Engineer: The target is an iron-sulfur cluster assembly protein from unclassified Candidatus Peregrinibacteria: MSVYREDIIDLYKNPLNQREIQTPDIAHSGANVLCGDRVRIYLKLADNDDGKIVADASFNGEGCAISIAAASLLTEEIKGMKLEDVLGMNTESMLGILGLTLGPARIKCGVLCLETVQEGIRKVK

The starting nanobody is: QVQLVESGGGLVQPGGSLRLSCAASGFTFSDYGMAWFRQAPGKEREGVSWLLKSGVNATYVDSVKDRFTISRHNANNTVYLQMNMLKPEDTAIYYCAARKNPYGGYKEEGFDYWGQGTQVTVSS

Folding the sequences together gives this model.
């Protein structure tokens, strides 16, 4: 029997990083028109010797358990990453972060946050 | 110099328990996701469990769900695998692995550092 894991359900009910960053370097919104999920991503950047990194990440959003849990986990996971490495992430990255196998319709819920982050990064470059 | 050193393997009877440890050094442990893999005789190495660097989401292969628990202790730079209700099919060399960036999911190719492995044998 395949159901959402308890920790995914917990993240839907009590998301990590569901907050606004007051002075973000990147703020970008995305939506999945098929299911009505919406997300707004906030990033704060820092410079180090290797280029720009994600110093802080947060989101606000509404949607299904997968989209909220994905945004929670993604915003936590990308902290400390270089922007170029975030741009290199893909669907398999998100499925691995979620620890789930998803059908075609649910994959879009799981990757909305990643696509939104990446689109926001590309917009400022 | 990066090192991952597994310990805690051994011979155990079916139904028994073991706790594996993996001590990490040479990198900033809290920046890495950690995983356990295993390789049974004559089989390819497979993922068993992985834990994101944040520690908030643990994933398990179906065959070990509810029996194994992965955890990490960042103050000691150590990741653990508590293995309960062990079965003969759990017999394998268990490897600790670390990854910084989640490229391409949590497949073996995505891990930056590997330990030497510790043998777990479940037999009467």
């Amino acid at each position: 029997m395949s159901v959402y894991r308890e920790d995914i359900i917990d993240l839907y009910k009590n998301p990590l990083n569901q907050r606004e960053i007051q002075t973000p370097d990147i703020a970008h919104s995305g939506a999945n028109v098929l299911c009505g999920d919406r997300v707004r991503i906030y990033l704060k950047l820092a410079d180090n010797d290797d280029g720009k990194i994600v110093a802080d990440a947060s989101f606000n959003g509404e949607g299904c358990a997968i989209s909220i849990a994905a945004a929670s986990l993604l915003t936590e996971e990308i902290k400390g990453m270089k922007l170029e490495d975030v741009l290199g992430m893909n669907t398999e990255s998100m499925l691995g972060i979620l620890g789930l196998t998803l059908g075609p319709a649910r994959i879009k819920c799981g990757v909305l946050c990643l696509e939104t982050v990446q689109e926001g990064i590309r917009k400022v470059k | 110099q990066v090192q991952l050193v597994e310990s805690g393997g051994g011979l155990v009877q079916p139904g028994g328990s073991l706790r594996l440890s993996c001590a990490a050094s040479g990198f900033t442990f809290s920046d890495y996701g950690m995983a356990w893999f295993r390789q049974a005789p004559g089989k390819e190495r497979e993922g068993v469990s992985w834990l994101l660097k944040s520690g908030v989401n643990a994933t398990y292969v179906d065959s070990v769900k509810d029996r194994f628990t992965i955890s990490r202790h960042n103050a000691n730079n150590t990741v653990y695998l508590q293995m309960n209700m062990l079965k003969p099919e759990d017999t394998a060399i268990y490897y600790c692995a670390a990854r910084k960036n989640p490229y391409g999911g949590y497949k073996e190719e995505g891990f930056d550092y590997w330990g030497q492995g510790t043998q777990v044998t479940v037999s009467s």

Where do they meet?

Analyst: On a largely helical target surface, where hydrophobic Leu73, Met81, Met89 and Ile97 lie among acidic Glu77, Asp85 and Glu92. The nanobody uses CDR2, including positions 50 to 59, and CDR3, including 101 to 107, with each chain numbered sequentially. Every structure and shift in binding here is computed, not measured.

Engineer: Nanobody Asn57 touches target Leu73 and hydrogen-bonds to Arg5 and the Ile97 backbone. Nanobody Tyr103 hydrogen-bonds to Asp85 and touches Gly88. Which way does affinity move with Asn57→Leu/Tyr103→Phe?

Analyst: Upward, by prediction, making this the working design. Leu57 lies against target Asp7, Leu73 and Leu98, and Phe103 against Asp85, Gly88 and Met89. Added nonpolar contact may outweigh the lost hydrogen bonds, though neither change can be credited alone.

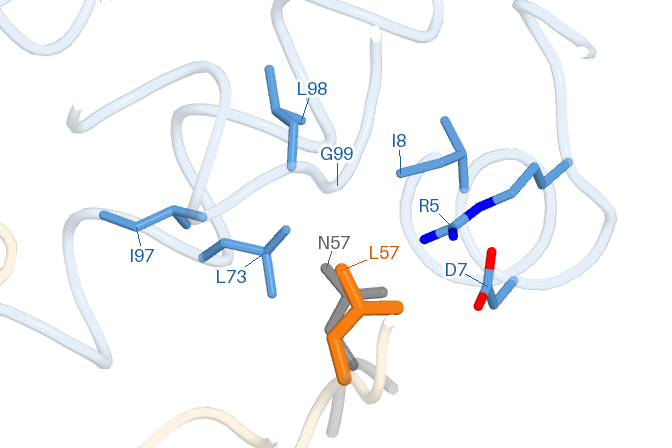
Asn57→Leu near target Arg5, Leu73 and Leu98, with the old side chain gray, the new orange and target residues blue. Each close-up shows one of several predicted models, with close polar atoms joined by dashes; the text counts only contacts that most of the models share.

Engineer: Ser54 touches target Glu76 and hydrogen-bonds to Glu77. Is Ser54→Asn likely to harm binding?

Analyst: Yes, severely, and no reliable bound arrangement is predicted. The longer amide probably cannot fit where the small hydroxyl does.

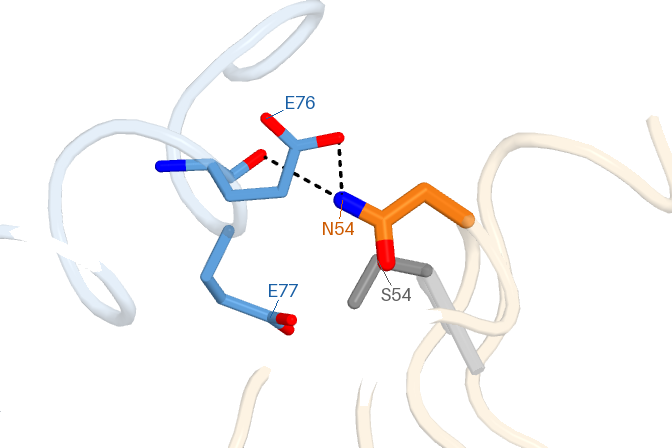
Ser54→Asn beside target Glu76 and Glu77.

Engineer: Gly104 only grazes target Asn90, Glu92 and Ser93. Should Gly104→Leu go into affinity maturation?

Analyst: No; predicted binding falls sharply, with no dependable placement. Glycine may supply clearance or a backbone shape that leucine cannot.

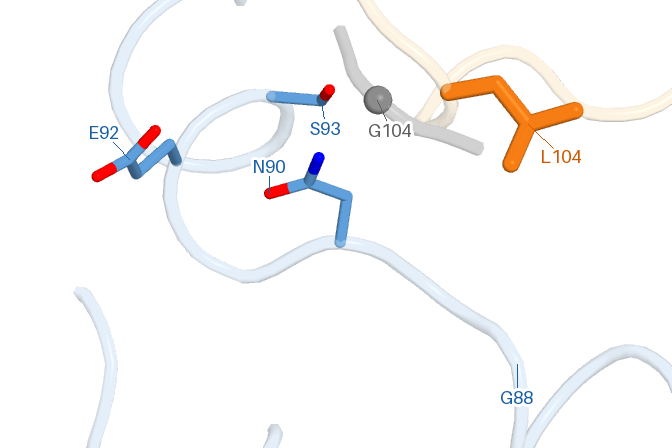
Gly104→Leu near target Asn90, Glu92 and Ser93.

Engineer: Lys107 forms a salt bridge with target Glu92. Where does Lys107→Ile take affinity?

Analyst: Downward, in the prediction. Ile107 finds no lasting partner, suggesting that the charge pair contributes.

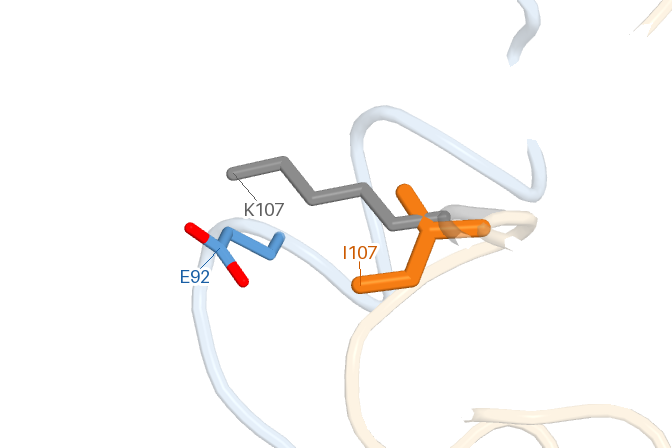
Lys107→Ile opposite target Glu92.

Engineer: Pro102 rests on target Met81, Met89 and Ile97, its backbone hydrogen-bonded to Ser93, which nanobody Gly104 skims. Is Pro102→Thr/Gly104→Lys likely to hurt?

Analyst: Yes, the expected loss is large and the complex uncertain. Replacing both a rigid proline and a compact glycine may reshape CDR3, but their effects cannot be separated.

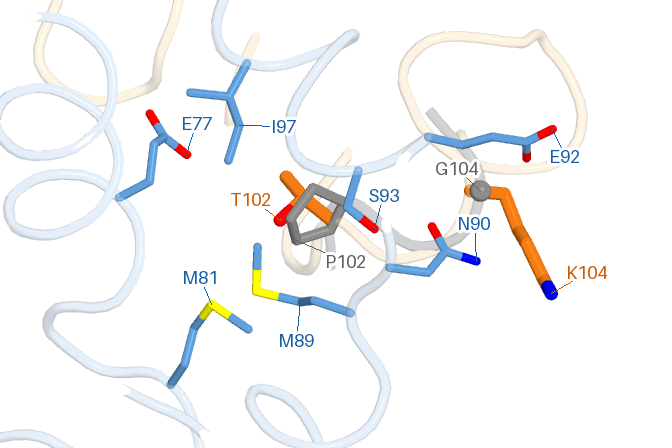
Pro102→Thr/Gly104→Lys near target Met81, Met89, Glu92 and Ser93.

Engineer: Should Pro102→Phe, on that same methionine patch, be carried forward?

Analyst: No; it weakens modelled binding. Phe102 keeps proline's partners and adds target Glu77, but nanobody Trp50 loses its hydrogen bond to the target Gly96 backbone. The larger ring may nudge the interface out of position.

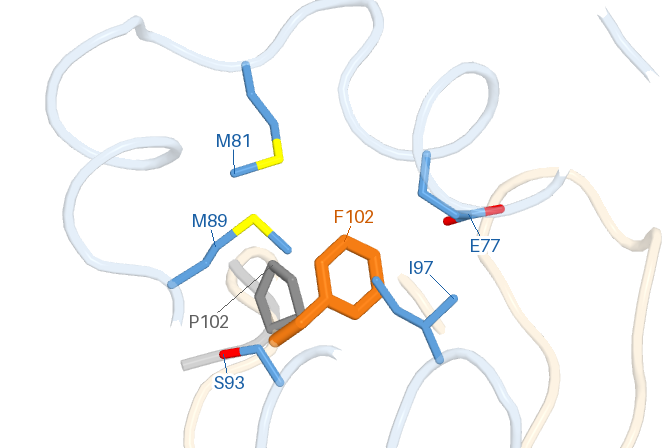
Pro102→Phe among target Glu77, Met81, Met89 and Ile97.

Engineer: Leu52 leans on target Glu77 and Ile97. Which way does affinity go with Leu52→Asp?

Analyst: Steeply downward, as computed, with no convincing docking. Aspartate probably sacrifices hydrophobic contact while bringing a negative charge beside Glu77.

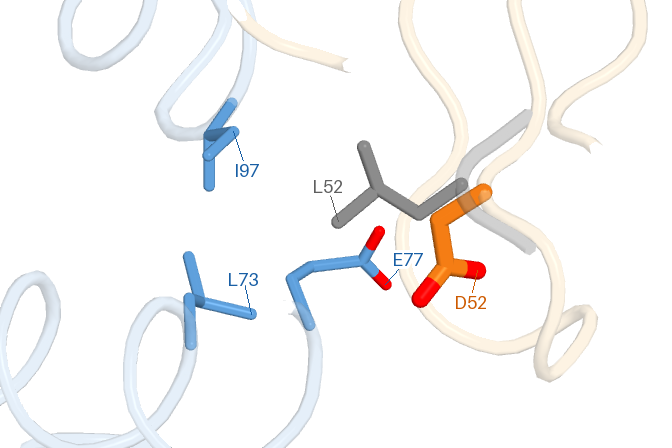
Leu52→Asp, overlaid on the earlier pose, near target Leu73, Glu77 and Ile97.

Engineer: Leu52→Gly/Tyr106→Leu removes that same leucine and replaces a tyrosine lying against target Gly96. Is harm likely?

Analyst: Yes, substantial harm is predicted, and the placement is unreliable. Glycine could leave a gap over target Ile97, although the tyrosine change may also matter.

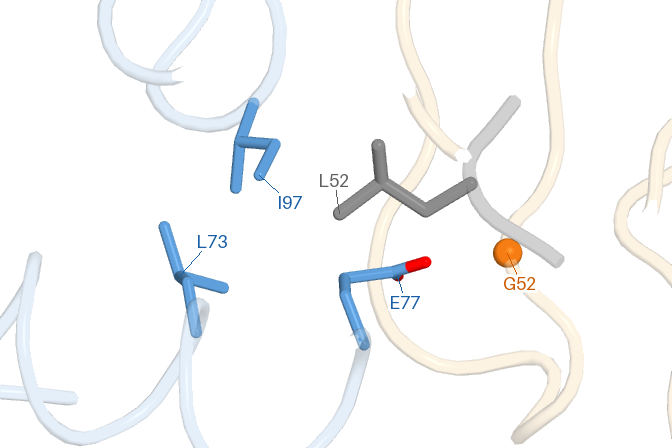
Leu52→Gly near target Leu73, Glu77 and Ile97.

Engineer: Back at the serine bonded to target Glu77, does Ser54→Thr belong in affinity maturation?

Analyst: No; it is predicted to undermine binding badly, leaving no trustworthy complex. Threonine keeps a hydroxyl but, like asparagine, is bulkier, which suggests limited room.

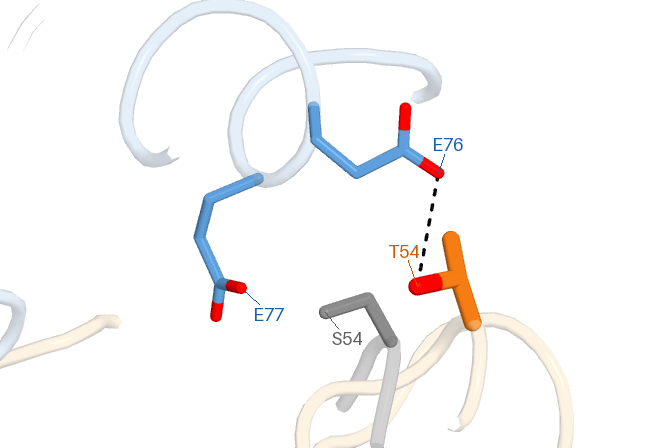
Ser54→Thr beside target Glu76 and Glu77.

Engineer: Phe103 touches target Asp85, Gly88 and Met89. How does affinity move with Phe103→Pro?

Analyst: Strongly upward, by prediction, so this becomes the working design. Pro103 nestles against target Glu77, Met81, Met89 and Ile97, and its backbone hydrogen-bonds to Ser93. Nanobody Pro102 gives up Met81 and Ile97 and settles against Ser93. Consecutive prolines may stiffen the loop in a shape that seats the second ring on the hydrophobic patch.

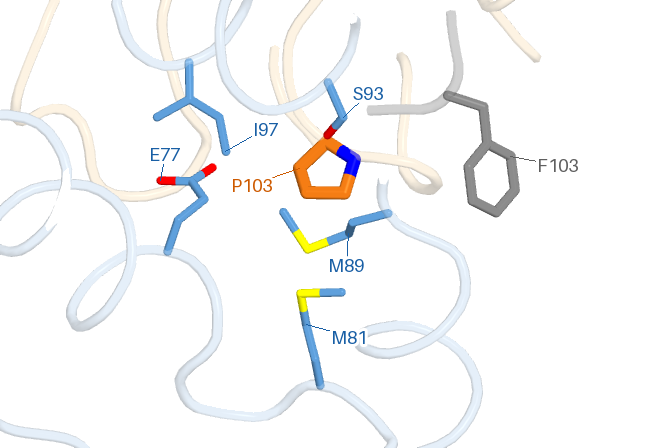
Phe103→Pro, with the old binder overlaid on the new pose, near target Met81, Met89, Ser93 and Ile97.

Engineer: Val56 contacts target Leu16 and Leu73, while nanobody Ala58 brushes Arg5 and Asp7. Is Val56→Ala/Ala58→Tyr likely to be harmful?

Analyst: Yes, very, and no clear binding mode is predicted. Lost valine contact, crowding by tyrosine, or both could be responsible.

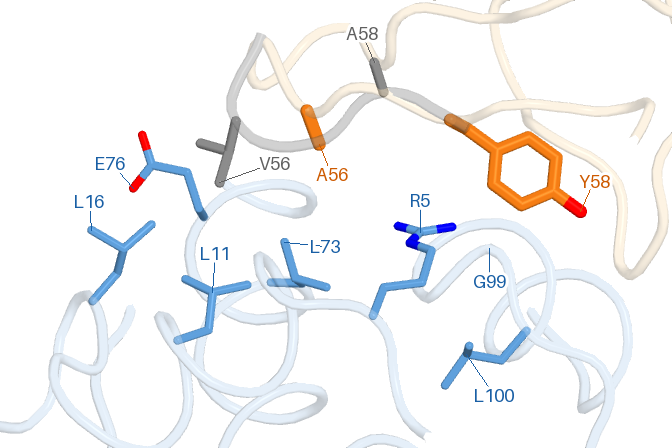
Val56→Ala/Ala58→Tyr, overlaid on the earlier pose, near target Arg5, Leu16 and Leu73.

Engineer: Leu57 meets target Asp7, Leu73 and Leu98. Should Leu57→Ile be kept?

Analyst: No; computed binding is much weaker. Ile57 retains Asp7 and Leu73 but misses Leu98, and target Met81 shifts from nanobody Pro103 to Pro102. Branching nearer the backbone may alter how the whole nanobody sits.

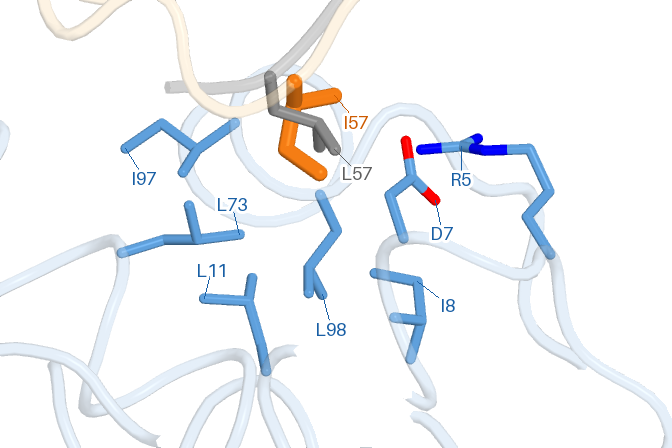
Leu57→Ile near target Asp7, Leu73 and Leu98.

Engineer: Leu57→Asn/Lys107→His replaces that leucine and the lysine paired with target Glu92. Which direction does affinity take?

Analyst: Far downward, in the prediction. Asn57 hydrogen-bonds to target Arg5 and the Ile97 and Leu98 backbones, but His107 hardly reaches Glu92, and nanobody Asn101 loses Asp85. Shorter, mostly neutral histidine probably replaces lysine poorly, though either change could drive the loss.

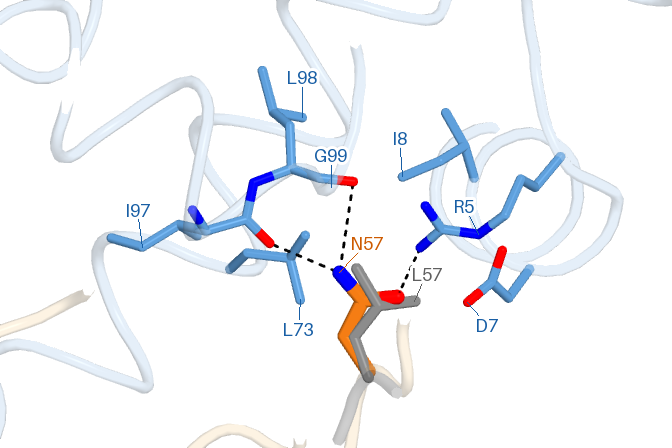
Leu57→Asn near target Arg5, Ile97 and Leu98.

Engineer: Is Val56→Ala alone, trimming the contact with target Leu16 and Leu73, likely to hurt?

Analyst: Yes, modelled binding drops heavily, with no secure placement. The tyrosine at 58 is therefore unnecessary for such a loss. Alanine is probably too short to span the two leucines.

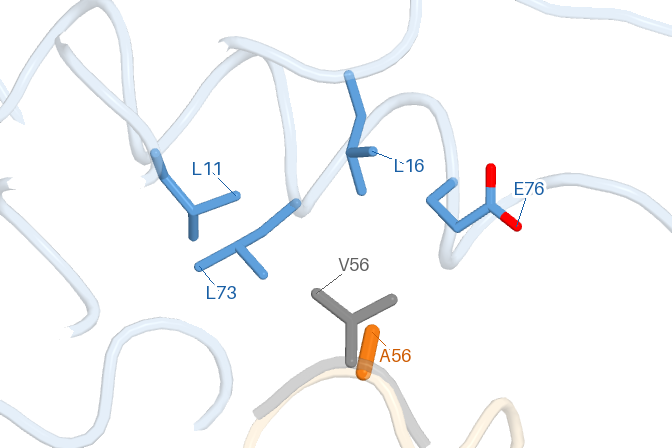
Val56→Ala, overlaid on the earlier pose, near target Leu16 and Leu73.

Engineer: Leu57 reaches target Leu98, and Pro103 covers the target's methionine patch. Should Leu57→Ile/Pro103→Leu go forward?

Analyst: No; predicted binding suffers greatly. Ile57 again misses Leu98, while Leu103 keeps only Met89 and loses the Ser93 hydrogen bond. That fits a shaping role for proline, but Ile57 alone is already costly, so Leu103's share is unclear.

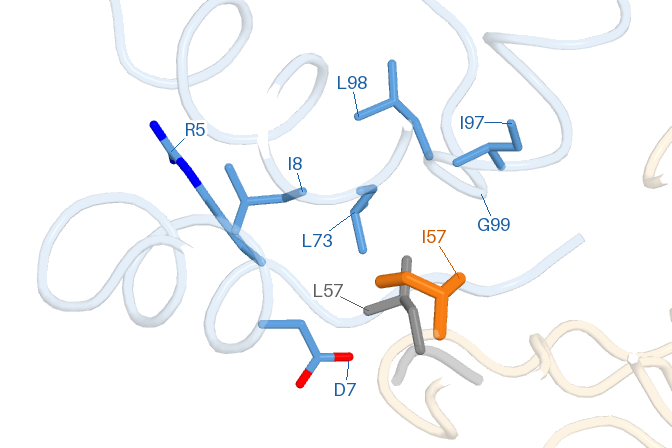
Leu57→Ile among target Asp7, Leu73 and Leu98.

Engineer: With Pro103 in place, nanobody Ser54 still hydrogen-bonds to target Glu77. Where does Ser54→Asn move affinity now?

Analyst: Sharply downward again, as computed, without a credible bound arrangement. The apparent need for a small residue persists despite the altered CDR3.

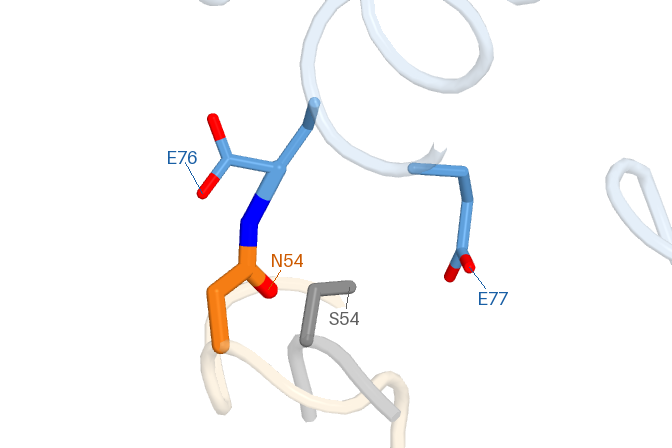
Ser54→Asn next to target Glu76 and Glu77.

Engineer: Which design comes out best overall?

Analyst: The one carrying Asn57→Leu/Tyr103→Pro, with a confidently modelled interface and far better predicted binding than the start: QVQLVESGGGLVQPGGSLRLSCAASGFTFSDYGMAWFRQAPGKEREGVSWLLKSGVLATYVDSVKDRFTISRHNANNTVYLQMNMLKPEDTAIYYCAARKNPPGGYKEEGFDYWGQGTQVTVSS

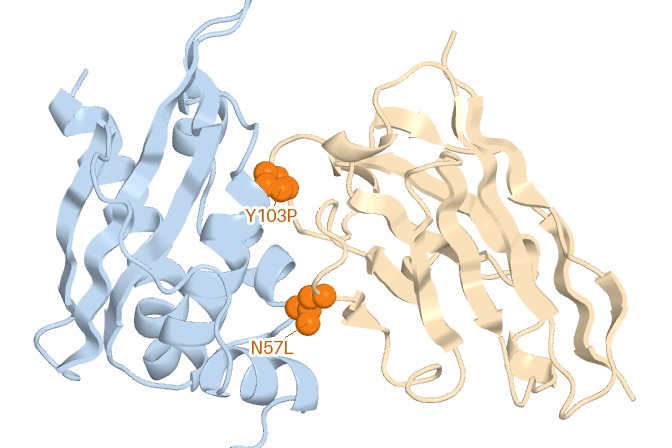
The whole final complex, with the target pale blue, the binder pale orange and side chains that differ from the start as orange spheres.

Engineer: What does this target want from a binder?

Analyst: The predictions favor closely fitted hydrophobic side chains. In CDR2, that means Leu52 on target Ile97, Val56 across Leu16 and Leu73, and Leu57 reaching Leu98. In CDR3, they favor prolines at 102 and 103, the second covering target Met81, Met89 and Ile97, followed by glycine at 104. The target's acids take polar partners: Ser54 for Glu77, Asn101 for Asp85 and positively charged Lys107 for Glu92.

They argue against extra bulk at 54, 102 or 104, an acid at 52, a shorter side chain at 56 and losing the charge at 107. Even conservative changes, threonine at 54 or isoleucine at 57, are predicted to cost a great deal, so shape appears to matter as much as chemical class.